Nanobody recognition of a SAF domain-containing protein

A phenylalanine near the end of a helix was the landmark of this site on the SAF domain-containing protein from unclassified Candidatus Rokubacteria. Leucine and valine side chains lay beside it, and a short loop led from the helix into the final strand.

Target sequence: MAAVLHLLKGADVSLPLTVIAQEVRAGDDVTVALLPGAPTPAALPAGVLVRRVGADLSCGQLLDLVFAADRVVTW

Starting nanobody: EVQLVESGGGLVQAGGSLRLFCAASGFPPGAFLDSWLRQAPGKRREWVALILPDGTTMYADSVKDRFTISRDNAKNTVSLQMNSLKPEDTAIYFCARKLVNEGPSTGPQQGYWGQGTQVTVSS

Predicted starting complex, target first:
């Protein structure tokens, strides 16, 4: 079980959603941070925390998540 | 040995400018999220800026439009250009680096911190 943070910048979320689904099935604690301009994904698995930078997260809060996570993945 | 070493700090008058440098050495090839933070005496640590592997930058509201983070991969340095400095910018400034994955790659990642450089802004 790992804490995983995904940073999403763009509209194409097909591969990120596949990876996130695998991580959720593996029992990982998954958070998605939506960078400015990123659309909200329609089909995230249950239990994934979604936060929007500039609305739900400040820059400082984002950096706190980055350094607390076991893995950070950028898309 | 993996190391981050800050430099460029000093005493500057309000309204002035400084450029901080963070020299990174000993890191394996990879994608890095680099950032600057600061801590004033008696205050909580404050994140200042970050730069993603693709060059995307983000800033704390308190420094937006005054500070610019940049990275020179050929020189293995991360910089913070600080303009229009105010007394409230006085702090020890630290650089930090997190090894990250671009896309579906996996593997454990570590964060690294420098020792800090003092910036003092006088009125």
């Amino acid at each position: 079980m790992a804490a995983v943070l995904h940073l999403l910048k763009g509209a194409d979320v097909s591969l990120p959603l596949t990876v996130i689904a695998q991580e959720v099935r593996a029992g990982d604690d998954v958070t998605v941070a939506l960078l400015p301009g990123a659309p909200t994904p329609a089909a995230l698995p249950a239990g994934v925390l979604v936060r929007r930078v500039g609305a739900d997260l400040s820059c400082g809060q984002l950096l706190d998540l980055v350094f607390a996570a076991d893995r950070v993945v950028t898309w | 040995e993996v190391q981050l070493v800050e430099s460029g700090g000093g005493l500057v008058q309000a309204g002035g400018s400084l450029r901080l440098f963070c020299a990174a050495s000993g890191f394996p090839p990879g994608a890095f999220l680099d950032s600057w933070l600061r801590q004033a005496p008696g205050k909580r640590r404050e994140w200042v800026a970050l730069i993603l592997p693709d060059g995307t930058t983000m800033y704390a509201d308190s420094v937006k439009d005054r500070f610019t983070i940049s990275r020179d991969n050929a020189k293995n340095t991360v910089s913070l250009q600080m303009n229009s400095l105010k007394p409230e910018d006085t702090a020890i400034y630290f650089c930090a680096r997190k090894l990250v994955n671009e896309g579906p790659s996996t593997g454990p990642q570590q964060g690294y911190w420098g020792q800090g450089t003092q910036v003092t802004v006088s009125s």

Numbering runs sequentially along each chain and follows no antibody scheme. All structures and binding effects described here came from computation, with none measured by experiment.

In the starting complex, binder residues Trp47, Ala96, Lys98 and Trp113 surrounded that phenylalanine, Phe67. CDR3 paired its backbone with target Val72 and Thr74, while Asp54 of CDR2 formed a salt bridge with target Lys9. Each variant was compared with its parent, the best design up to that point.

1. N101W and Q109Y, both in CDR3, weakened predicted binding and were dropped. Binder Trp101 kept the backbone pairing with target Val72 and Thr74, but lost the asparagine's contact with Val73 and a further hydrogen bond to Thr74. Binder Tyr109 preserved the glutamine's contacts and added packing against target Val72, which evidently did not rescue the pair.

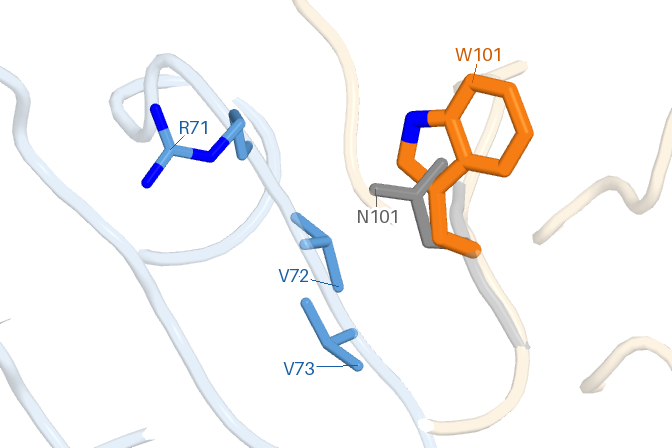
N101W beside target Arg71, Val72 and Val73, with the old side chain gray, the new one orange and target residues blue. Dashes in these pictures mark polar contacts in a single prediction; some don't hold up in repeat predictions, and the text doesn't count them.

2. With L50I in CDR2 and P104G in CDR3, the variant ranked about level with the parent, which stayed. Binder Ile50 reached target Cys59 as well as Leu63. Glycine gave up the proline's packing against target Leu15 and Trp75, and binder Gln109 lost its hydrogen bond to target Val72. Gains and losses may have cancelled.

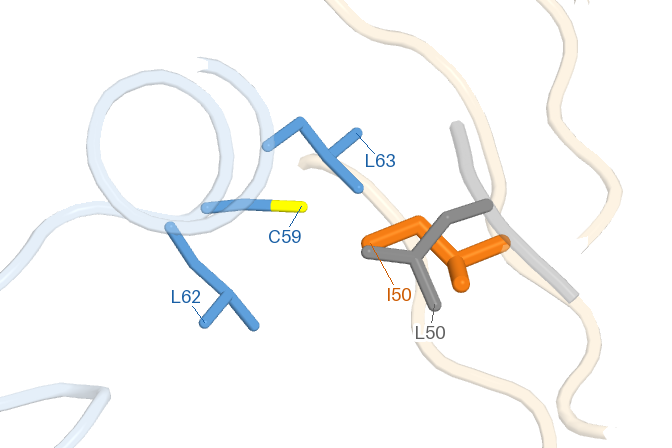
L50I with target Cys59, Leu62 and Leu63.

3. The CDR3 mutations N101T, E102G and P104Q left predicted affinity essentially unchanged and were not kept. Binder Thr101 maintained the strand pairing, residue 102 remained peripheral, and Gln104 found no lasting partner. Binder Gly103 lost its backbone bond to target Thr74, perhaps offset by new contacts from Val100 to target Thr74 and from Gln109 to the backbone of target Asp70.

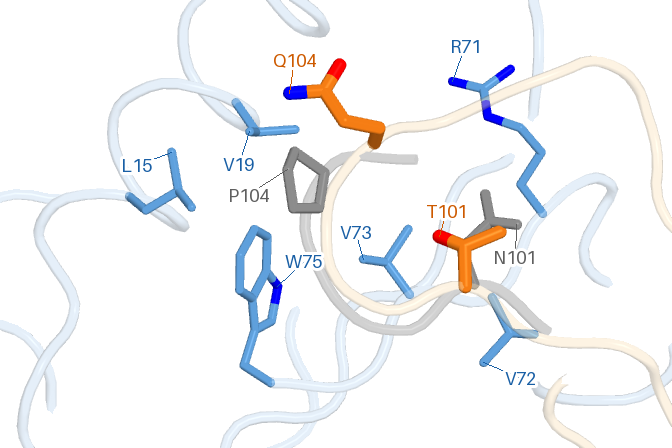
N101T and P104Q with target Leu15, Val19, Val72, Val73 and Trp75.

4. Combining L33V in CDR1 with L50F in CDR2 made little difference to predicted binding, so the parent stood. The smaller binder Val33 still met target Val66. Binder Phe50 spread beyond target Leu63 to Cys59 and Leu62, while binder Ser35 lost contact with Leu63. This helix face appeared to accept hydrophobic groups of several sizes.

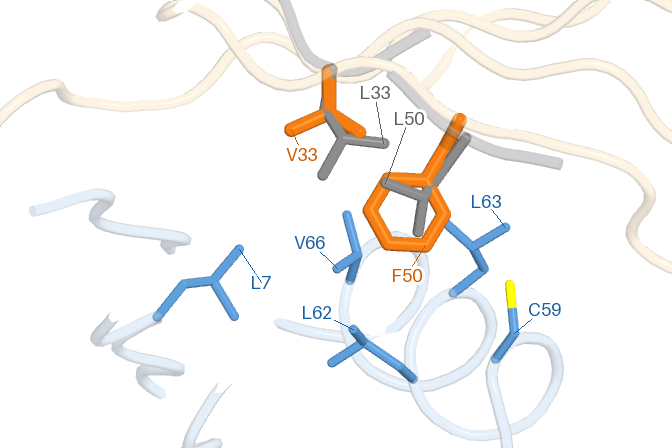
L50F and L33V with target Cys59, Leu62, Leu63 and Val66.

5. E102V and Q109T in CDR3 raised predicted affinity, and the variant became the parent. Binder residue 102 only grazed the target in either form. Binder Thr109 exchanged the glutamine's contacts with target Arg71 and Val72 for hydrogen bonds to the Asp70 backbone. Both new residues are beta-branched and may have favored an extended loop, but their effects were not separated.

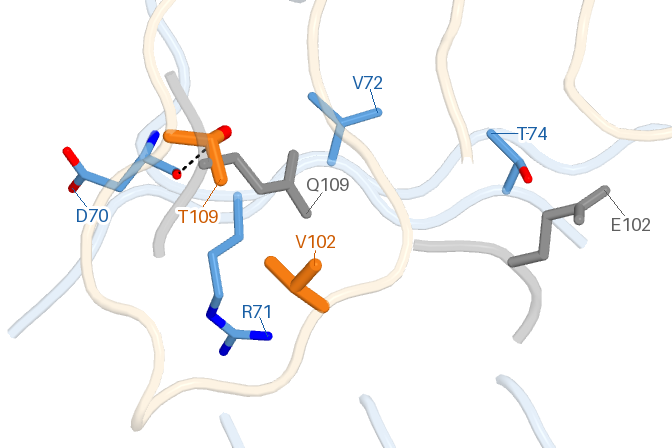
Q109T and E102V with target Asp70, Arg71, Val72 and Thr74.

6. The variant carrying L52F in CDR2 and T109I in CDR3 ranked much like its parent and was set aside. Binder Phe52 rested against target Leu7, Leu35 and Thr74, which leucine had only brushed. Binder Ile109 kept the backbone pairing with target Asp70 but, lacking a hydroxyl, lost the additional hydrogen bond.

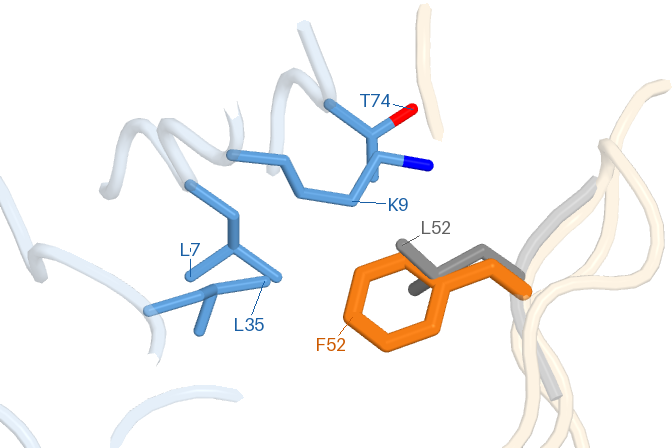
L52F with target Leu7, Lys9, Leu35 and Thr74.

7. M58V in CDR2 and N101Y in CDR3 gave stronger predicted binding, and both were carried forward. Binder Val58 retained target Pro36 and traded Leu62 for Val53 and Cys59. Binder Tyr101 paired backbone to backbone with target Val72 and Thr74, where the parent's asparagine had done so only with Val72. Binder Leu50 and Leu52 also gained packing, although Thr109 lost a hydrogen bond. Closer seating of CDR2 and better strand pairing were both plausible causes.

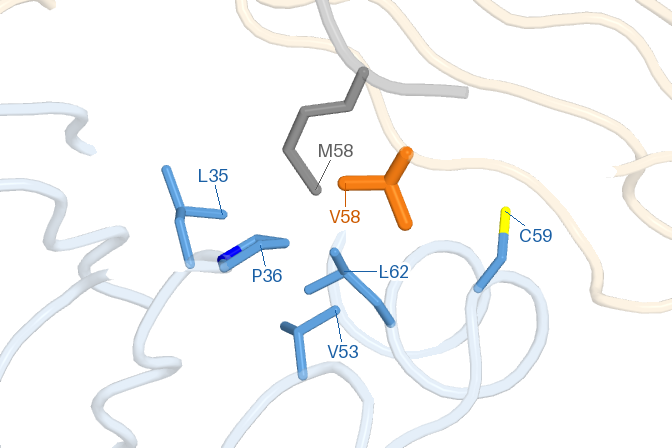
M58V with target Leu35, Pro36, Val53, Cys59 and Leu62.

8. Y101T with G107A, both in CDR3, ranked lower, leaving the parent in place. Binder Thr101 preserved the strand pairing and even added hydrogen bonds, while residue 107 stayed at the margin. Elsewhere, binder Pro53, Lys98 and Thr106 lost contacts as others formed. These mixed changes did not clearly explain the decline.

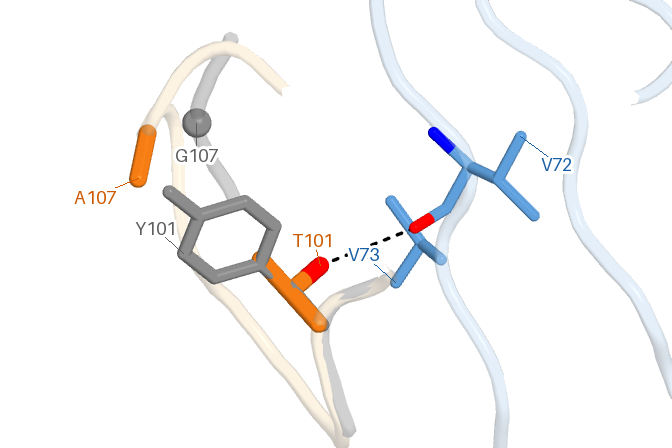
Y101T and G107A with target Val72 and Val73.

9. After L52T in CDR2 and R97A and S105G in CDR3, predicted affinity was higher, and all three entered the parent. Binder Thr52 surrendered the leucine's packing against target Leu7 and Leu35, and residue 97 still only skirted target Phe67. The backbone of binder Gly105 bonded to target Arg71, while binder Lys98, Val100 and Tyr101 gained packing along that strand. Glycine's flexibility may have helped the loop settle, though it was not tested alone.

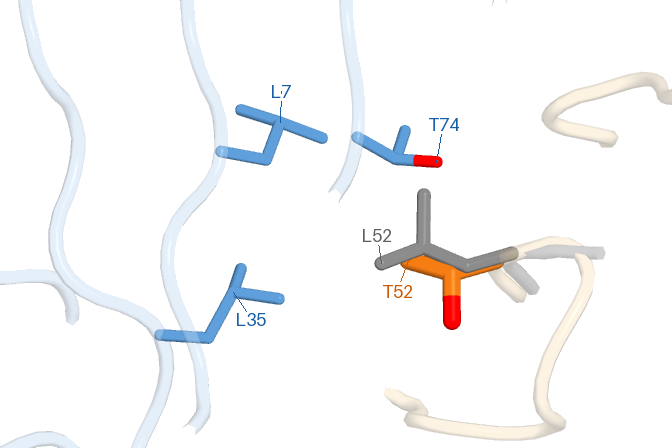
L52T with target Leu7, Leu35 and Thr74.

10. L50I in CDR2 and K98L in CDR3 made predicted binding far weaker and were discarded. The variant could not be placed reliably on the target. In the parent, binder Leu50 met target Leu62 and Leu63, while Lys98 lay against target Val66, Phe67 and Val72 and bonded to the backbones of Val66 and Ala69. A leucine side chain cannot donate such bonds, and L50I had been tolerated in variant 2, so K98L was the likelier cause.

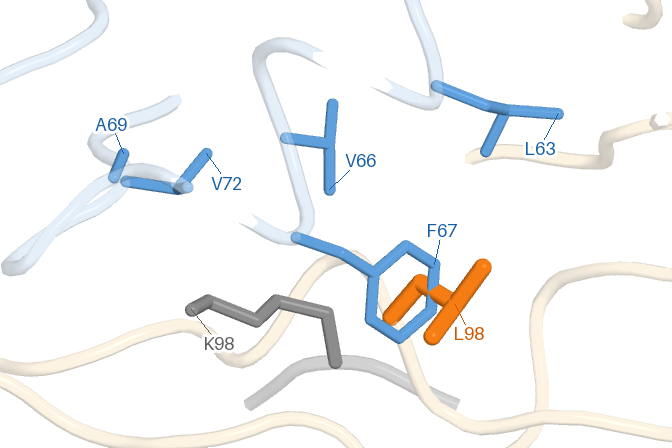
K98L laid onto the parent's pose, with target Val66, Phe67, Ala69 and Val72.

11. With A97R and L99E in CDR3, the variant ranked higher and replaced the parent. The binder's restored Arg97 scarcely reached target Phe67, and its Glu99 scarcely reached target Val72, just like the residues they replaced. The contacts offered no explanation for the gain.

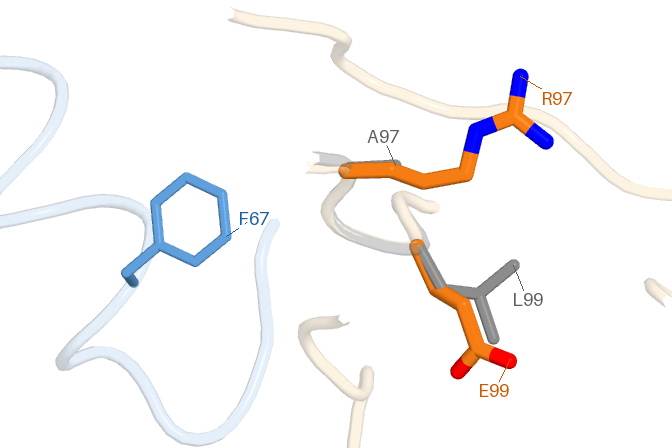
A97R and L99E with target Phe67.

12. V58I in CDR2 and T109E in CDR3 lowered predicted affinity, and neither was kept. Binder Ile58 met the same target residues as valine. Binder Glu109 still touched target Arg71 and Val72 but lost the backbone pairing with Asp70, and binder Thr106 lost its bond to Arg71. A carboxylate close to the acidic Asp70 may have unsettled this stretch.

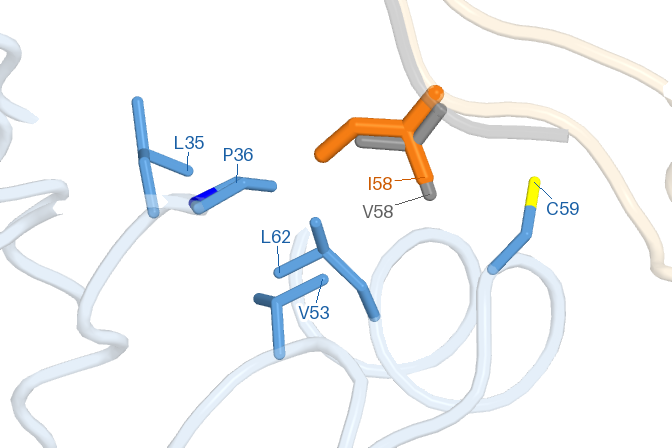
V58I with target Leu35, Pro36, Val53, Cys59 and Leu62.

13. F32Y in CDR1 and V58I in CDR2 left the ranking about the same, and the parent was retained. Neither aromatic residue at binder position 32 engaged the target consistently, and Ile58 again covered target Pro36, Val53 and Cys59. This tolerance suggested that T109E had been the liability in variant 12.

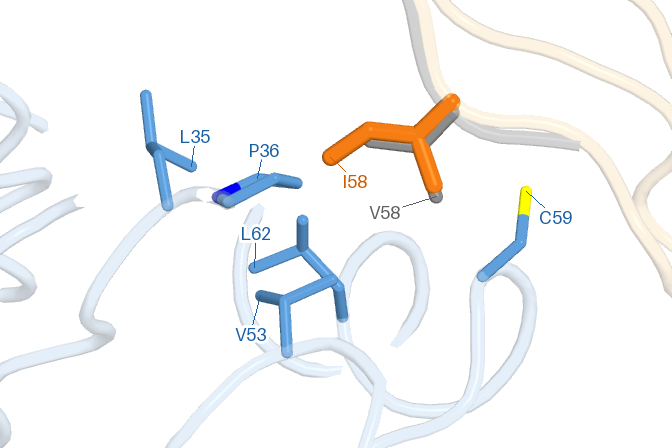
V58I among target Pro36, Val53, Cys59 and their neighbors.

14. With V58L in CDR2 and P108T in CDR3, predicted binding held steady, and the parent stayed. Binder Leu58 occupied the same hydrophobic patch as valine. Binder residue 108 remained at the fringe of target Asp70, and an extra hydrogen bond from Thr109 to the Asp70 backbone brought no evident benefit.

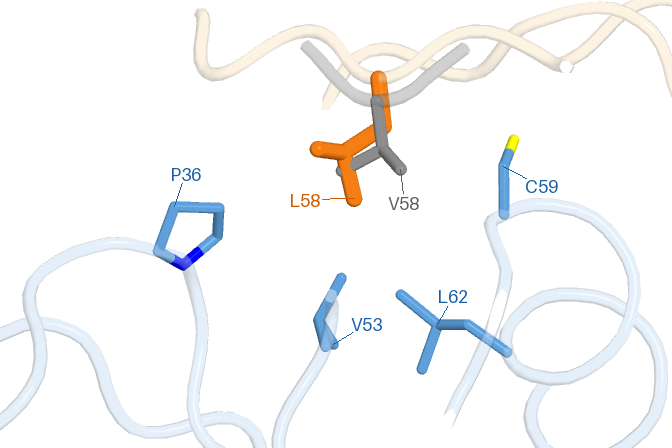
V58L with target Pro36, Val53, Cys59 and Leu62.

15. The CDR3 pair R97W and G107Y ranked lower and was dropped. Despite their size, binder Trp97 and Tyr107 made only glancing contact with target Phe67 and Arg71, respectively, as their predecessors had. Binder Tyr101 lost its packing against Arg71, although Thr109 gained a bond to target Asp70. The rings may have disturbed the loop without burying useful surface.

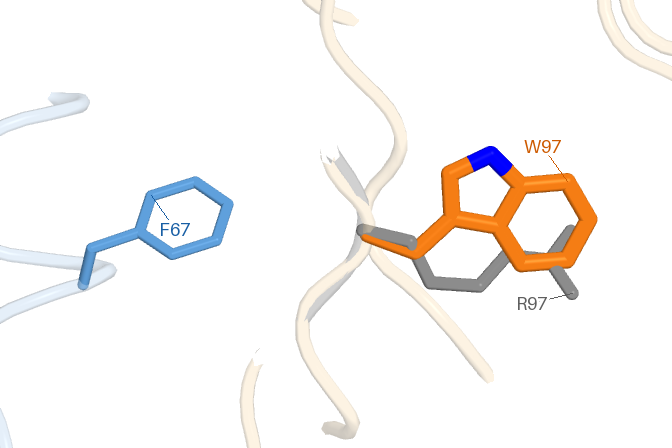
R97W with target Phe67.

16. V100Y, T106E and T109K in CDR3 gave far lower predicted affinity and were rejected. No dependable model of the complex emerged. In the parent, binder Val100 sat against target Val72 and Thr74, Thr106 bonded to target Arg71, and Thr109 paired with target Asp70. Crowding by tyrosine or the new charges could have disrupted this arrangement.

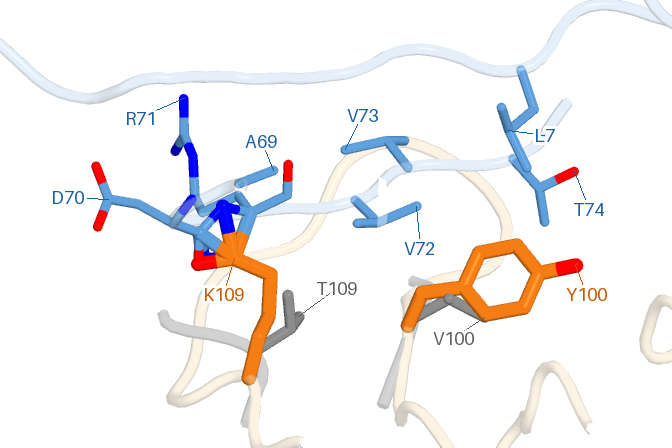
T109K and V100Y with target Asp70, Arg71, Val72 and Thr74.

17. T56Y and V58T in CDR2 produced no clear change in predicted binding and were not adopted. Binder Tyr56 exchanged a hydrogen bond to target Lys9 for packing against Leu35, Pro36 and Val53. The more polar binder Thr58 kept only target Cys59, so the ring may have compensated by covering the vacated surface.

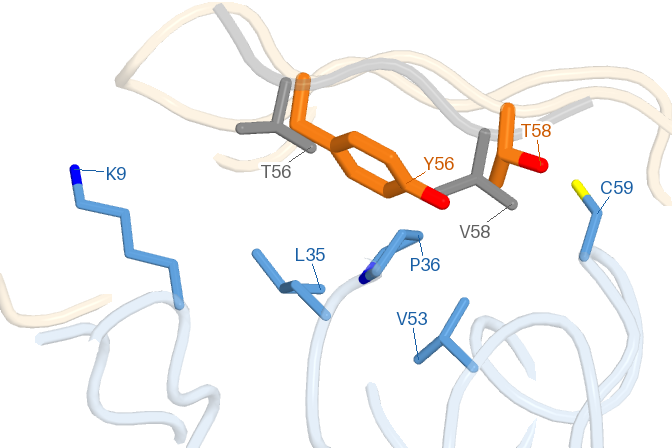
T56Y and V58T with target Lys9, Leu35, Pro36, Val53 and Cys59.

18. With K98Y and V100Y in CDR3, the variant ranked far lower, and the parent stood. Its placement was too uncertain to assign contacts. Tyrosines probably could not reproduce the backbone bonds made by binder Lys98 or the compact fit of Val100 against target Val72 and Thr74. Both positions had figured in earlier large losses, but neither was ever mutated alone.

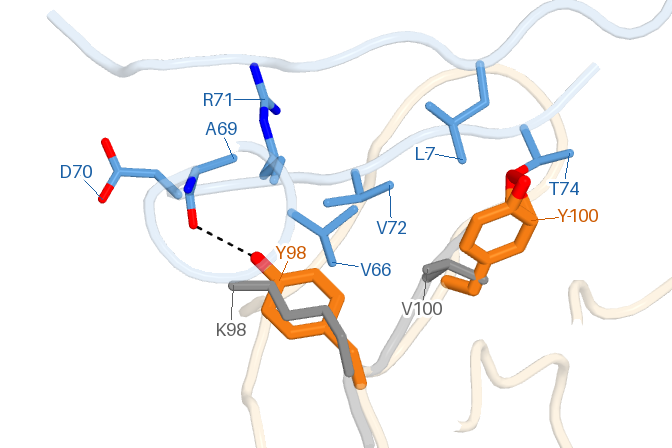
K98Y and V100Y with target Val66, Ala69, Val72 and Thr74.

The best design overall was variant 11, which ranked far higher than the start and had a confidently predicted interface. It carried L52T, M58V, L99E, N101Y, E102V, S105G and Q109T, with position 97 back to its original arginine.

Final nanobody: EVQLVESGGGLVQAGGSLRLFCAASGFPPGAFLDSWLRQAPGKRREWVALITPDGTTVYADSVKDRFTISRDNAKNTVSLQMNSLKPEDTAIYFCARKEVYVGPGTGPTQGYWGQGTQVTVSS

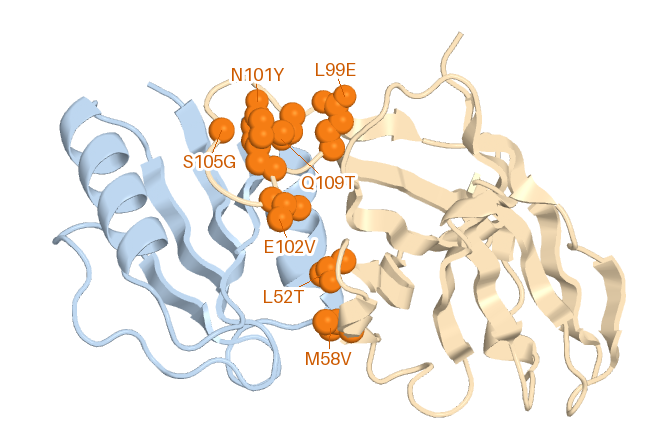
The final complex, with the target pale blue, the binder pale orange and side chains that differ from the start as orange spheres.

The predictions favored a binder that covered the target's helix and paired with the adjoining strand. On the helix, binder Trp47, Ala96 and Trp113 enclosed target Phe67, while hydrophobic residues at 33 and 50 met target Val66 and Leu63. Binder Lys98 appeared especially well suited, with a long nonpolar stem for packing and an amine for the backbone carbonyls at the helix end.

Along the strand, the favored binder had a compact valine at 100 and backbone hydrogen bonds from 101, 103 and 109 to target Val72, Thr74 and Asp70. Tyr101, Gly105 and Thr109 each arrived in a higher-ranking combination, though none was isolated. In CDR2, valine, isoleucine or leucine at 58 suited the patch around target Pro36, while Asp54 and Thr56 supplied polar partners for target Lys9.

The predictions disfavored combinations that replaced binder Lys98, put tyrosine at 100 or placed a charge at 109, as well as those with tryptophan at 97 or 101 or tyrosine at 107. Variants with added aromatic packing at 50, 52 or 56 were tolerated but ranked no higher, so extra contact alone was a poor guide to predicted affinity.